Interviewer: The starting design is a 92-residue minibinder against [ribosomal protein bS18]-alanine N-acetyltransferase from Anaerofustis.

The target sequence, possibly one domain of the protein: MGLEIREAVITDVEDIIEFEKDCFEHPWGEQSIFGELINNKSFYIVFYEGEDVIAFGGYQDIVGQGHITTMGVREDKRGLGYGKKLLSLIVEHAFRKDIKEMTLEVRESNITAINLYESMGFKIYGKRKNYYADNHEDAYIMWRFDI

The starting binder: NYEKMKDLYNFAKSFEVFYDGGQELIKNTTDKKERLEILTVAKFTTKRVLGEAQARIEAFEKGESTEDISDDKANEIRYKAKLAHVEAQFLQ

The two are predicted to dock like this:
């Protein structure tokens, strides 16, 4: 069974919608996914296993800074190195586009994601209080400079 | 032709210019992958403008807005028809 890793294209929208429903409590809506995929300043990667998206993530280029907007691996595929592979491809693409720094927000409680980001050179620089609307959880703000 | 479709999406002066231009691109695109890309942009852009018209009508009917919705009502009819047309094109 083959694993296909590639840049997301506009025709992936509906498969990504299904992935989002499986992966997140508060998935992106179809118009948000569509808008990200058609945006020339965004870059997204999908991992396909057969016809199913099993990982999805990317960033927006905002005035030369890479803002990671989402990263997810389907629950049954976690712990297999896909998250690290996805993040490395995102950082590599940003580097090739001459982006010098990247940032993201992550739930304080998401220790697994924080550890992954730290292993890839991101560090916590701040916090946004009550950032997540669902439970008012704080977000750490993480940066990696000189990527 | 997909790059031209993205230009229409980003720069067309109105949804009508976007839609009509998109239909011309669909007509002139024989590559199946590219055709599906163009159809996808047409579908989701039409869904967005339909949703915007429906939201304004709903706000008026709820008493949350007093803006004139006569254009929105006409556009809802037109955009539903255009969406159905695009959805049928996927089957071809």
């Amino acid at each position: 069974m083959g694993l296909e890793i590639r840049e997301a294209v506009i025709t992936d929208v509906e498969d990504i919608i299904e992935f989002e429903k499986d992966c997140f409590e508060h998935p992106w809506g179809e118009q948000s996914i569509f808008g990200e995929l058609i945006n020339n300043k965004s870059f997204y990667i999908v991992f396909y296993e057969g016809e199913d998206v099993i990982a999805f993530g990317g960033y927006q280029d905002i005035v030369g800074q890479g803002h990671i907007t989402t990263m997810g691996v389907r629950e049954d595929k976690r712990g297999l190195g896909y998250g690290k592979k996805l993040l490395s491809l995102i950082v590599e693409h940003a580097f090739r586009k001459d982006i010098k720094e990247m940032t993201l927000e992550v739930r304080e409680s998401n220790i697994t994601a924080i550890n992954l980001y730290e292993s890839m050179g991101f560090k916590i620089y701040g916090k946004r209080k009550n950032y997540y609307a669902d439970n008012h959880e704080d977000a750490y703000i993480m940066w990696r400079f000189d990527i | 032709n997909y790059e031209k479709m993205k230009d229409l999406y980003n720069f067309a002066k109105s949804f009508e210019v976007f839609y009509d231009g998109g239909q011309e691109l669909i007509k002139n695109t024989t590559d199946k992958k590219e055709r599906l890309e163009i159809l996808t942009v047409a579908k989701f852009t039409t869904k967005r403008v339909l949703g915007e018209a429906q939201a304004r009508i709903e706000a008026f009917e709820k008493g949350e807005s007093t803006e004139d919705i006569s254009d929105d009502k006409a556009n809802e009819i037109r955009y539903k028809a255009k969406l159905a047309h695009v959805e049928a094109q996927f089957l071809q």

How does it sit?

Designer: The structures and binding effects discussed here are all computed, not measured. From the binder's first helix, Y2, K6 and Y9 reach a hydrophobic patch formed by target I10, F34 and I38. Its third helix lays E37, T40, V41 and F44 on and around that patch, while K43 and K47 pair with target glutamates. Each mutant is compared with the template, the best design so far.

Interviewer: Binder Y9 rests against target F34 and I38. What does Y9V do?

Designer: Predicted binding is weaker. Valine keeps target I38 but loses F34, probably because it is too short to span both. Elsewhere, binder T40 picks up target T11.

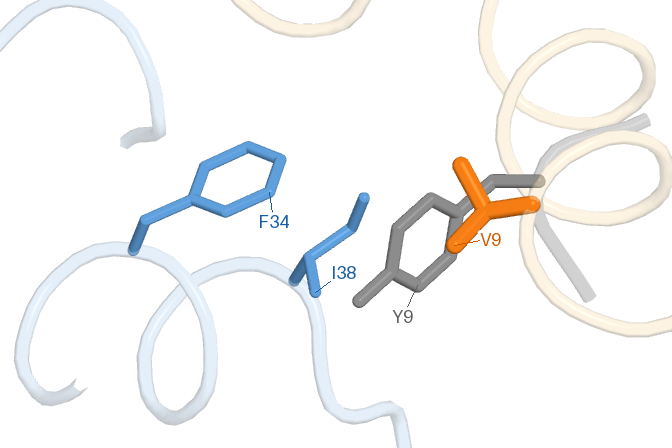
Y9V beside target F34 and I38, with the old side chain gray, the new one orange and target residues blue. These views use one predicted model apiece and draw its polar contacts as dashes; the text goes by what most predictions agree on, which may be fewer bonds.

Interviewer: Binder V41 also touches target F34 and I38. What about V41M?

Designer: It is predicted to be harmful. Methionine adds target I10, and binder T40 gains target T11, but binder E37 loses I10. The longer side chain may crowd its neighbours.

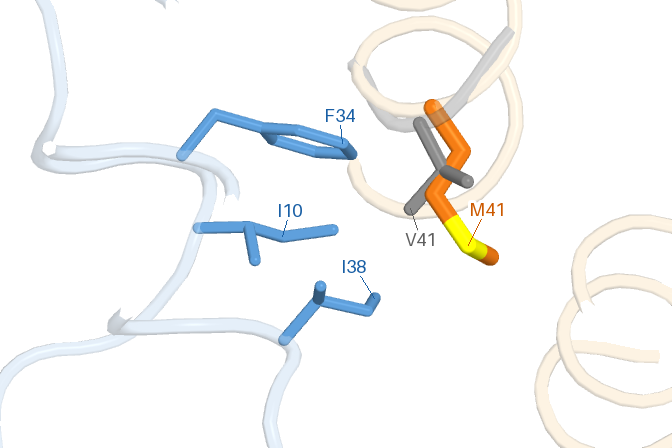
V41M with target I10, F34 and I38.

Interviewer: Binder L36 only grazes target T11. How does L36E fare?

Designer: Predicted binding is much weaker, with no reliable placement of the binder. So slight a contact doesn't explain that, though an added negative charge may be unwelcome near this acidic target helix.

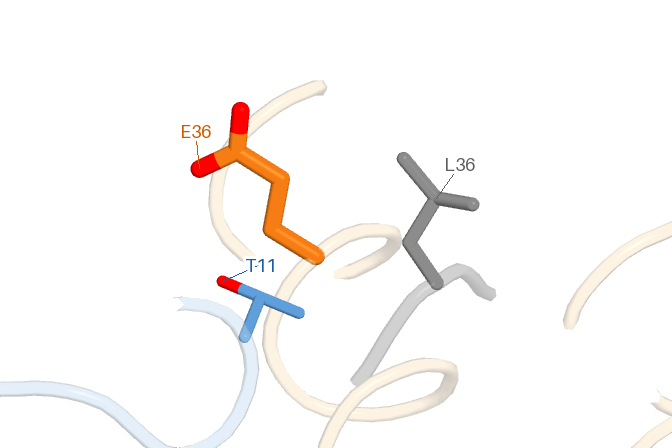
L36E overlaid on the template's pose, near target T11.

Interviewer: And T40H, where the binder's threonine lies against target I10?

Designer: That is predicted to be very harmful, and the binding arrangement becomes uncertain. A histidine ring may be too bulky for the space.

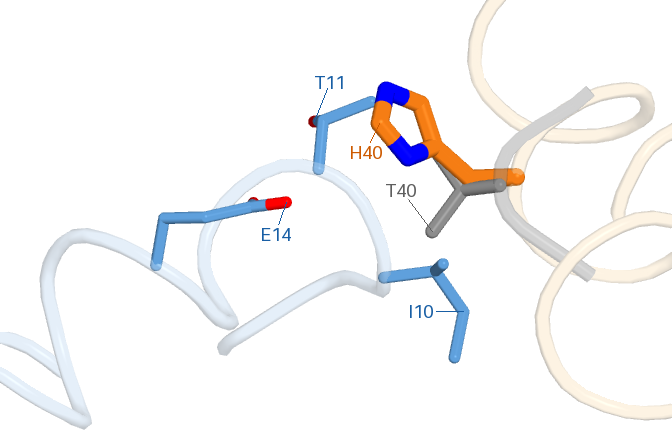
T40H with target I10, T11 and E14.

Interviewer: Binder R48 just brushes target Q31. What happens with R48K?

Designer: The mutant has weaker predicted binding. Lysine keeps the charge and makes fuller contact with target Q31, so the contacts don't account for the loss.

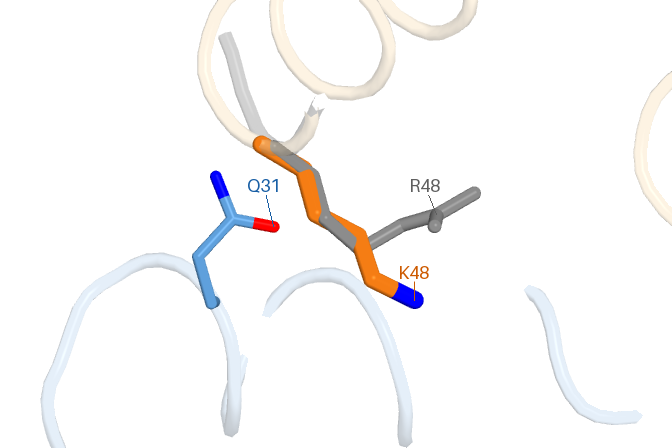
R48K beside target Q31.

Interviewer: Binder F44 nestles against target V13, E30 and F34, with a backbone hydrogen bond to Q31. What about F44N?

Designer: Predicted binding falls sharply, and no dependable pose emerges. Small, polar asparagine presumably cannot replace the ring's broad hydrophobic surface.

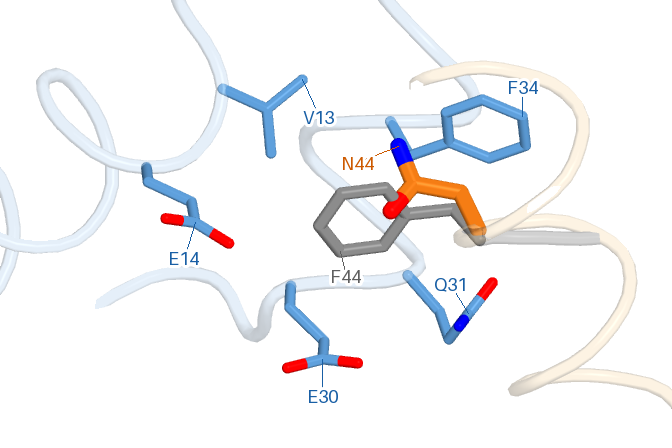
F44N overlaid on the template's pose, with target V13, E14, E30, Q31 and F34.

Interviewer: E37R reverses the charge of a binder residue touching target I10 and T11. What follows?

Designer: Much weaker predicted binding, with the binder's position left unresolved. The glutamate has no salt bridge to the target, so the cause is unclear. Arginine might fit poorly or disturb the binder's own charge pairing.

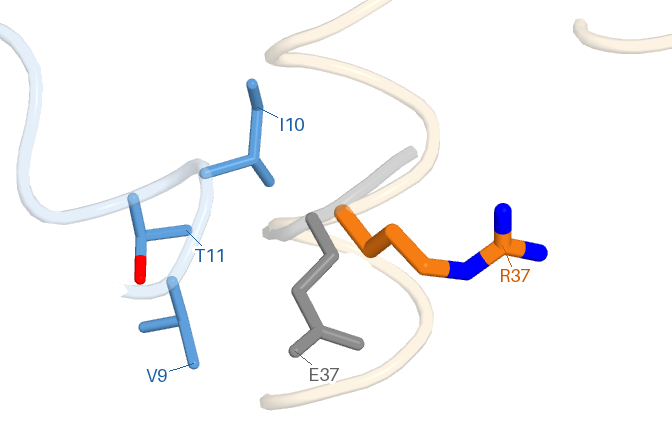
E37R overlaid on the template's pose, with target V9, I10 and T11.

Interviewer: Back to binder L36, at the fringe of target T11. How does L36I do?

Designer: The substitution is predicted to be harmful. Isoleucine still only skims target T11, and binder E37 loses its contact there. Branching nearer the backbone may shift the local packing.

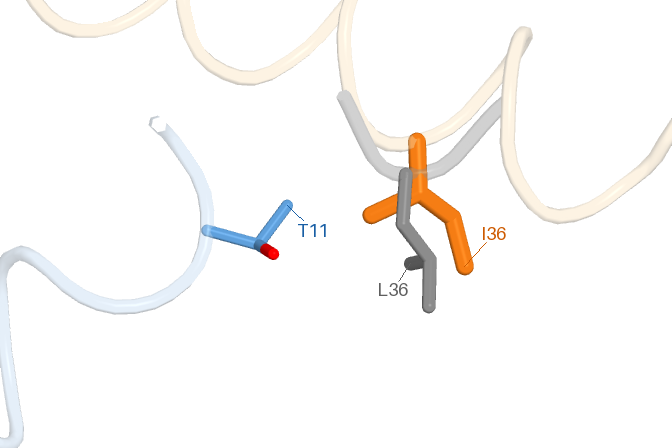
L36I near target T11.

Interviewer: Binder K43 forms a salt bridge with target E14. What does K43M do?

Designer: Predicted binding is far weaker, and the complex has no trustworthy arrangement. Methionine has similar reach but no charge, which suggests that the charge pairing matters.

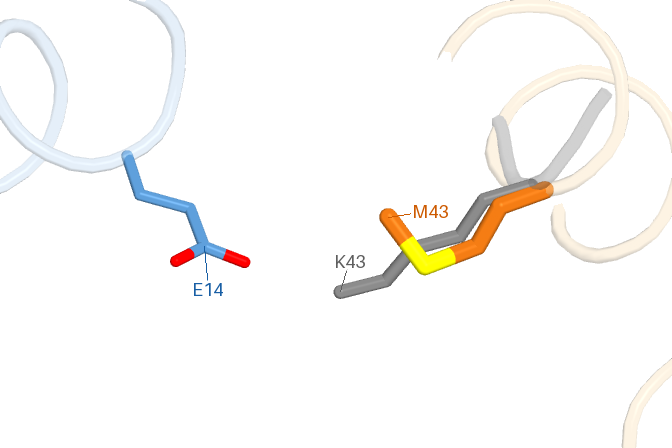
K43M beside target E14.

Interviewer: What about Y9S, replacing the binder tyrosine that spans target F34 and I38?

Designer: It is predicted to be very harmful, leaving no convincing pose. Serine offers even less hydrophobic surface than valine, which may explain the larger loss.

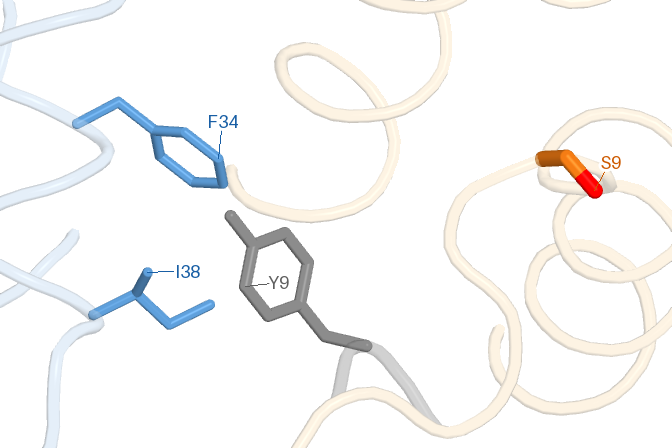
Y9S overlaid on the template's pose, with target F34 and I38.

Interviewer: F44V puts valine where the binder's ring meets target V13, E30 and F34. How does that go?

Designer: Predicted binding drops steeply, and the binder cannot be placed with confidence. Together with the asparagine mutant, this suggests that the position needs size as well as hydrophobicity.

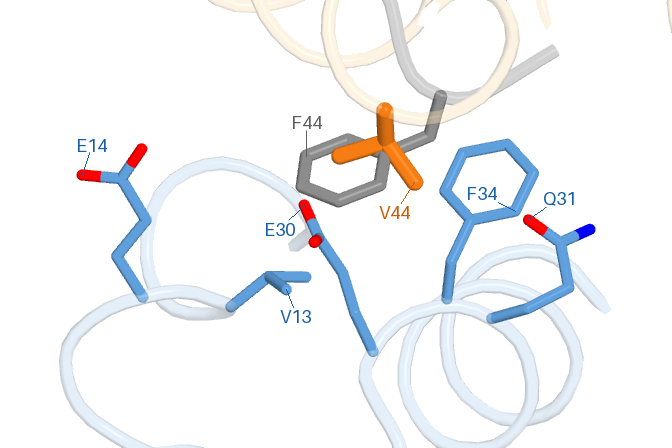
F44V with target V13, E14, E30, Q31 and F34.

Interviewer: And T40D, at the binder threonine touching target I10?

Designer: The prediction is much weaker binding, without a settled pose. Aspartate is close to threonine in size, but its charge probably suits neither target I10 nor nearby E14.

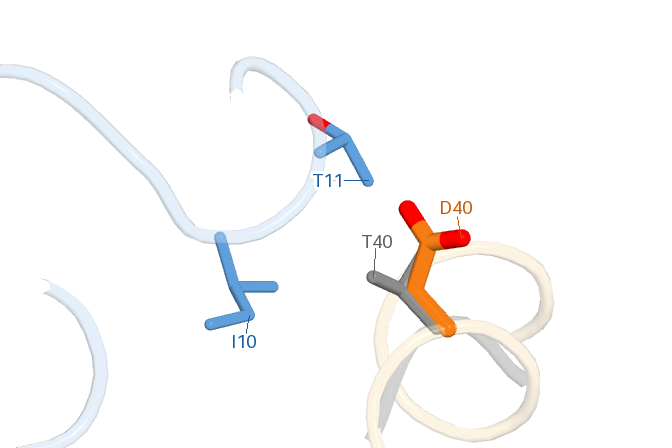
T40D overlaid on the template's pose, with target I10 and T11.

Interviewer: Binder K47 has a salt bridge to target E30. What comes of K47N?

Designer: This is predicted to be very harmful, and the pose is uncertain. Short, neutral asparagine cannot form that bridge, a likely reason. The starting design remains the template.

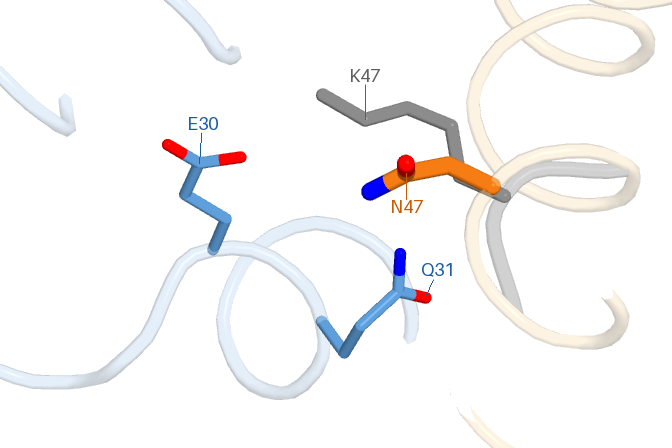
K47N with target E30 and Q31.

Interviewer: Binder Y2 leans on target I10. What does Y2F do?

Designer: Predicted binding is stronger, and this mutant becomes the template. Phenylalanine keeps target I10, while binder E37 loses target T11. The contacts don't explain the gain, but a ring without the hydroxyl may better suit its nonpolar neighbour.

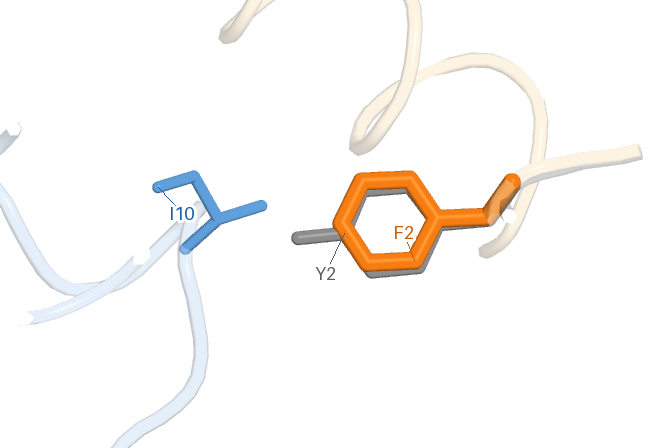
Y2F beside target I10.

Interviewer: With F2 in place, what about T40V, again at the binder threonine against target I10?

Designer: It is predicted to be helpful and joins Y2F in the template. Valine contacts target I10 and T11, and binder F44 gains target E14 and I17. Swapping a hydroxyl for a methyl preserves the shape and probably lets the helix settle more snugly.

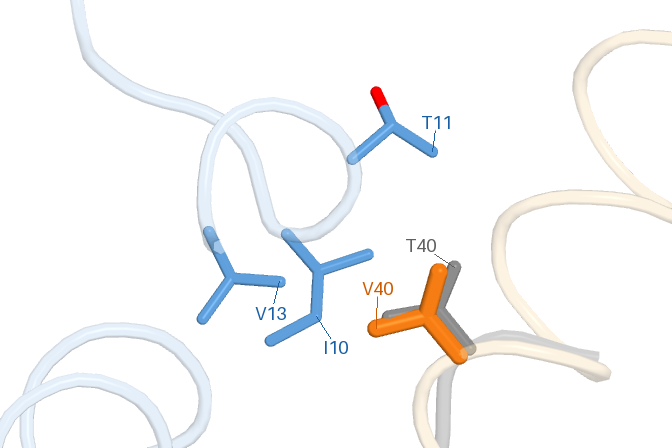
T40V with target I10, T11 and V13.

Interviewer: Binder T45 scarcely reaches target F34. How does T45I fare?

Designer: Predicted binding is much weaker than the template's, so threonine stays. Isoleucine lies against target F34, and binder R48 gains a hydrogen bond to target Q31. Those gains leave the loss unexplained: added contacts need not mean a better design.

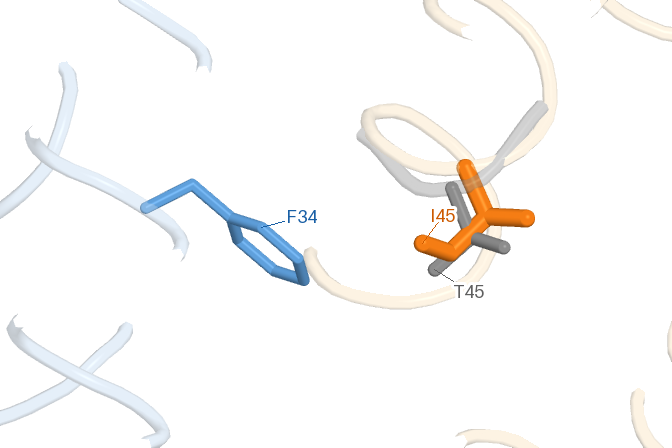
T45I beside target F34.

Interviewer: Which design is best overall?

Designer: The one carrying Y2F and T40V, with a confidently modelled interface and much stronger predicted binding than the start: NFEKMKDLYNFAKSFEVFYDGGQELIKNTTDKKERLEILVVAKFTTKRVLGEAQARIEAFEKGESTEDISDDKANEIRYKAKLAHVEAQFLQ

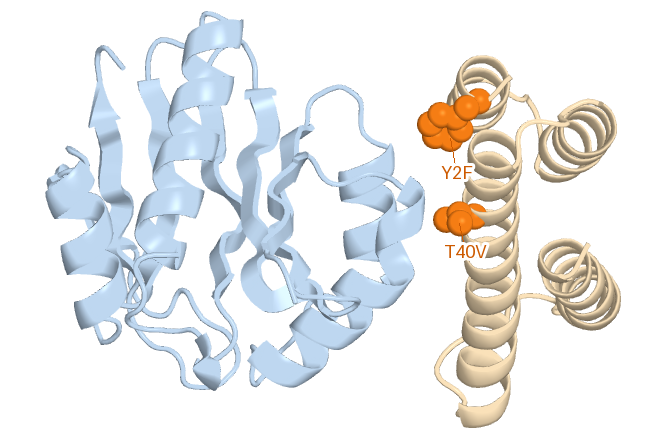
The final complex, with the target pale blue, the binder pale orange and the Y2F and T40V side chains as orange spheres.

Interviewer: What does this target want from a binder?

Designer: The predictions favor closely fitted nonpolar side chains over target I10, V13, F34 and I38. On the binder, that means phenylalanine at 2, large aromatics at 9 and 44, and compact valines at 40 and 41. They also favor positive charges at binder 43 and 47, facing target E14 and E30.

They disfavor shrinking the binder's rings at 9 and 44, neutralizing either of those lysines, lengthening 41, or putting bulk or negative charge at 40. Around the rim, they favor keeping binder L36, E37, R48 and T45 over the replacements tried, even where the contact looks slight.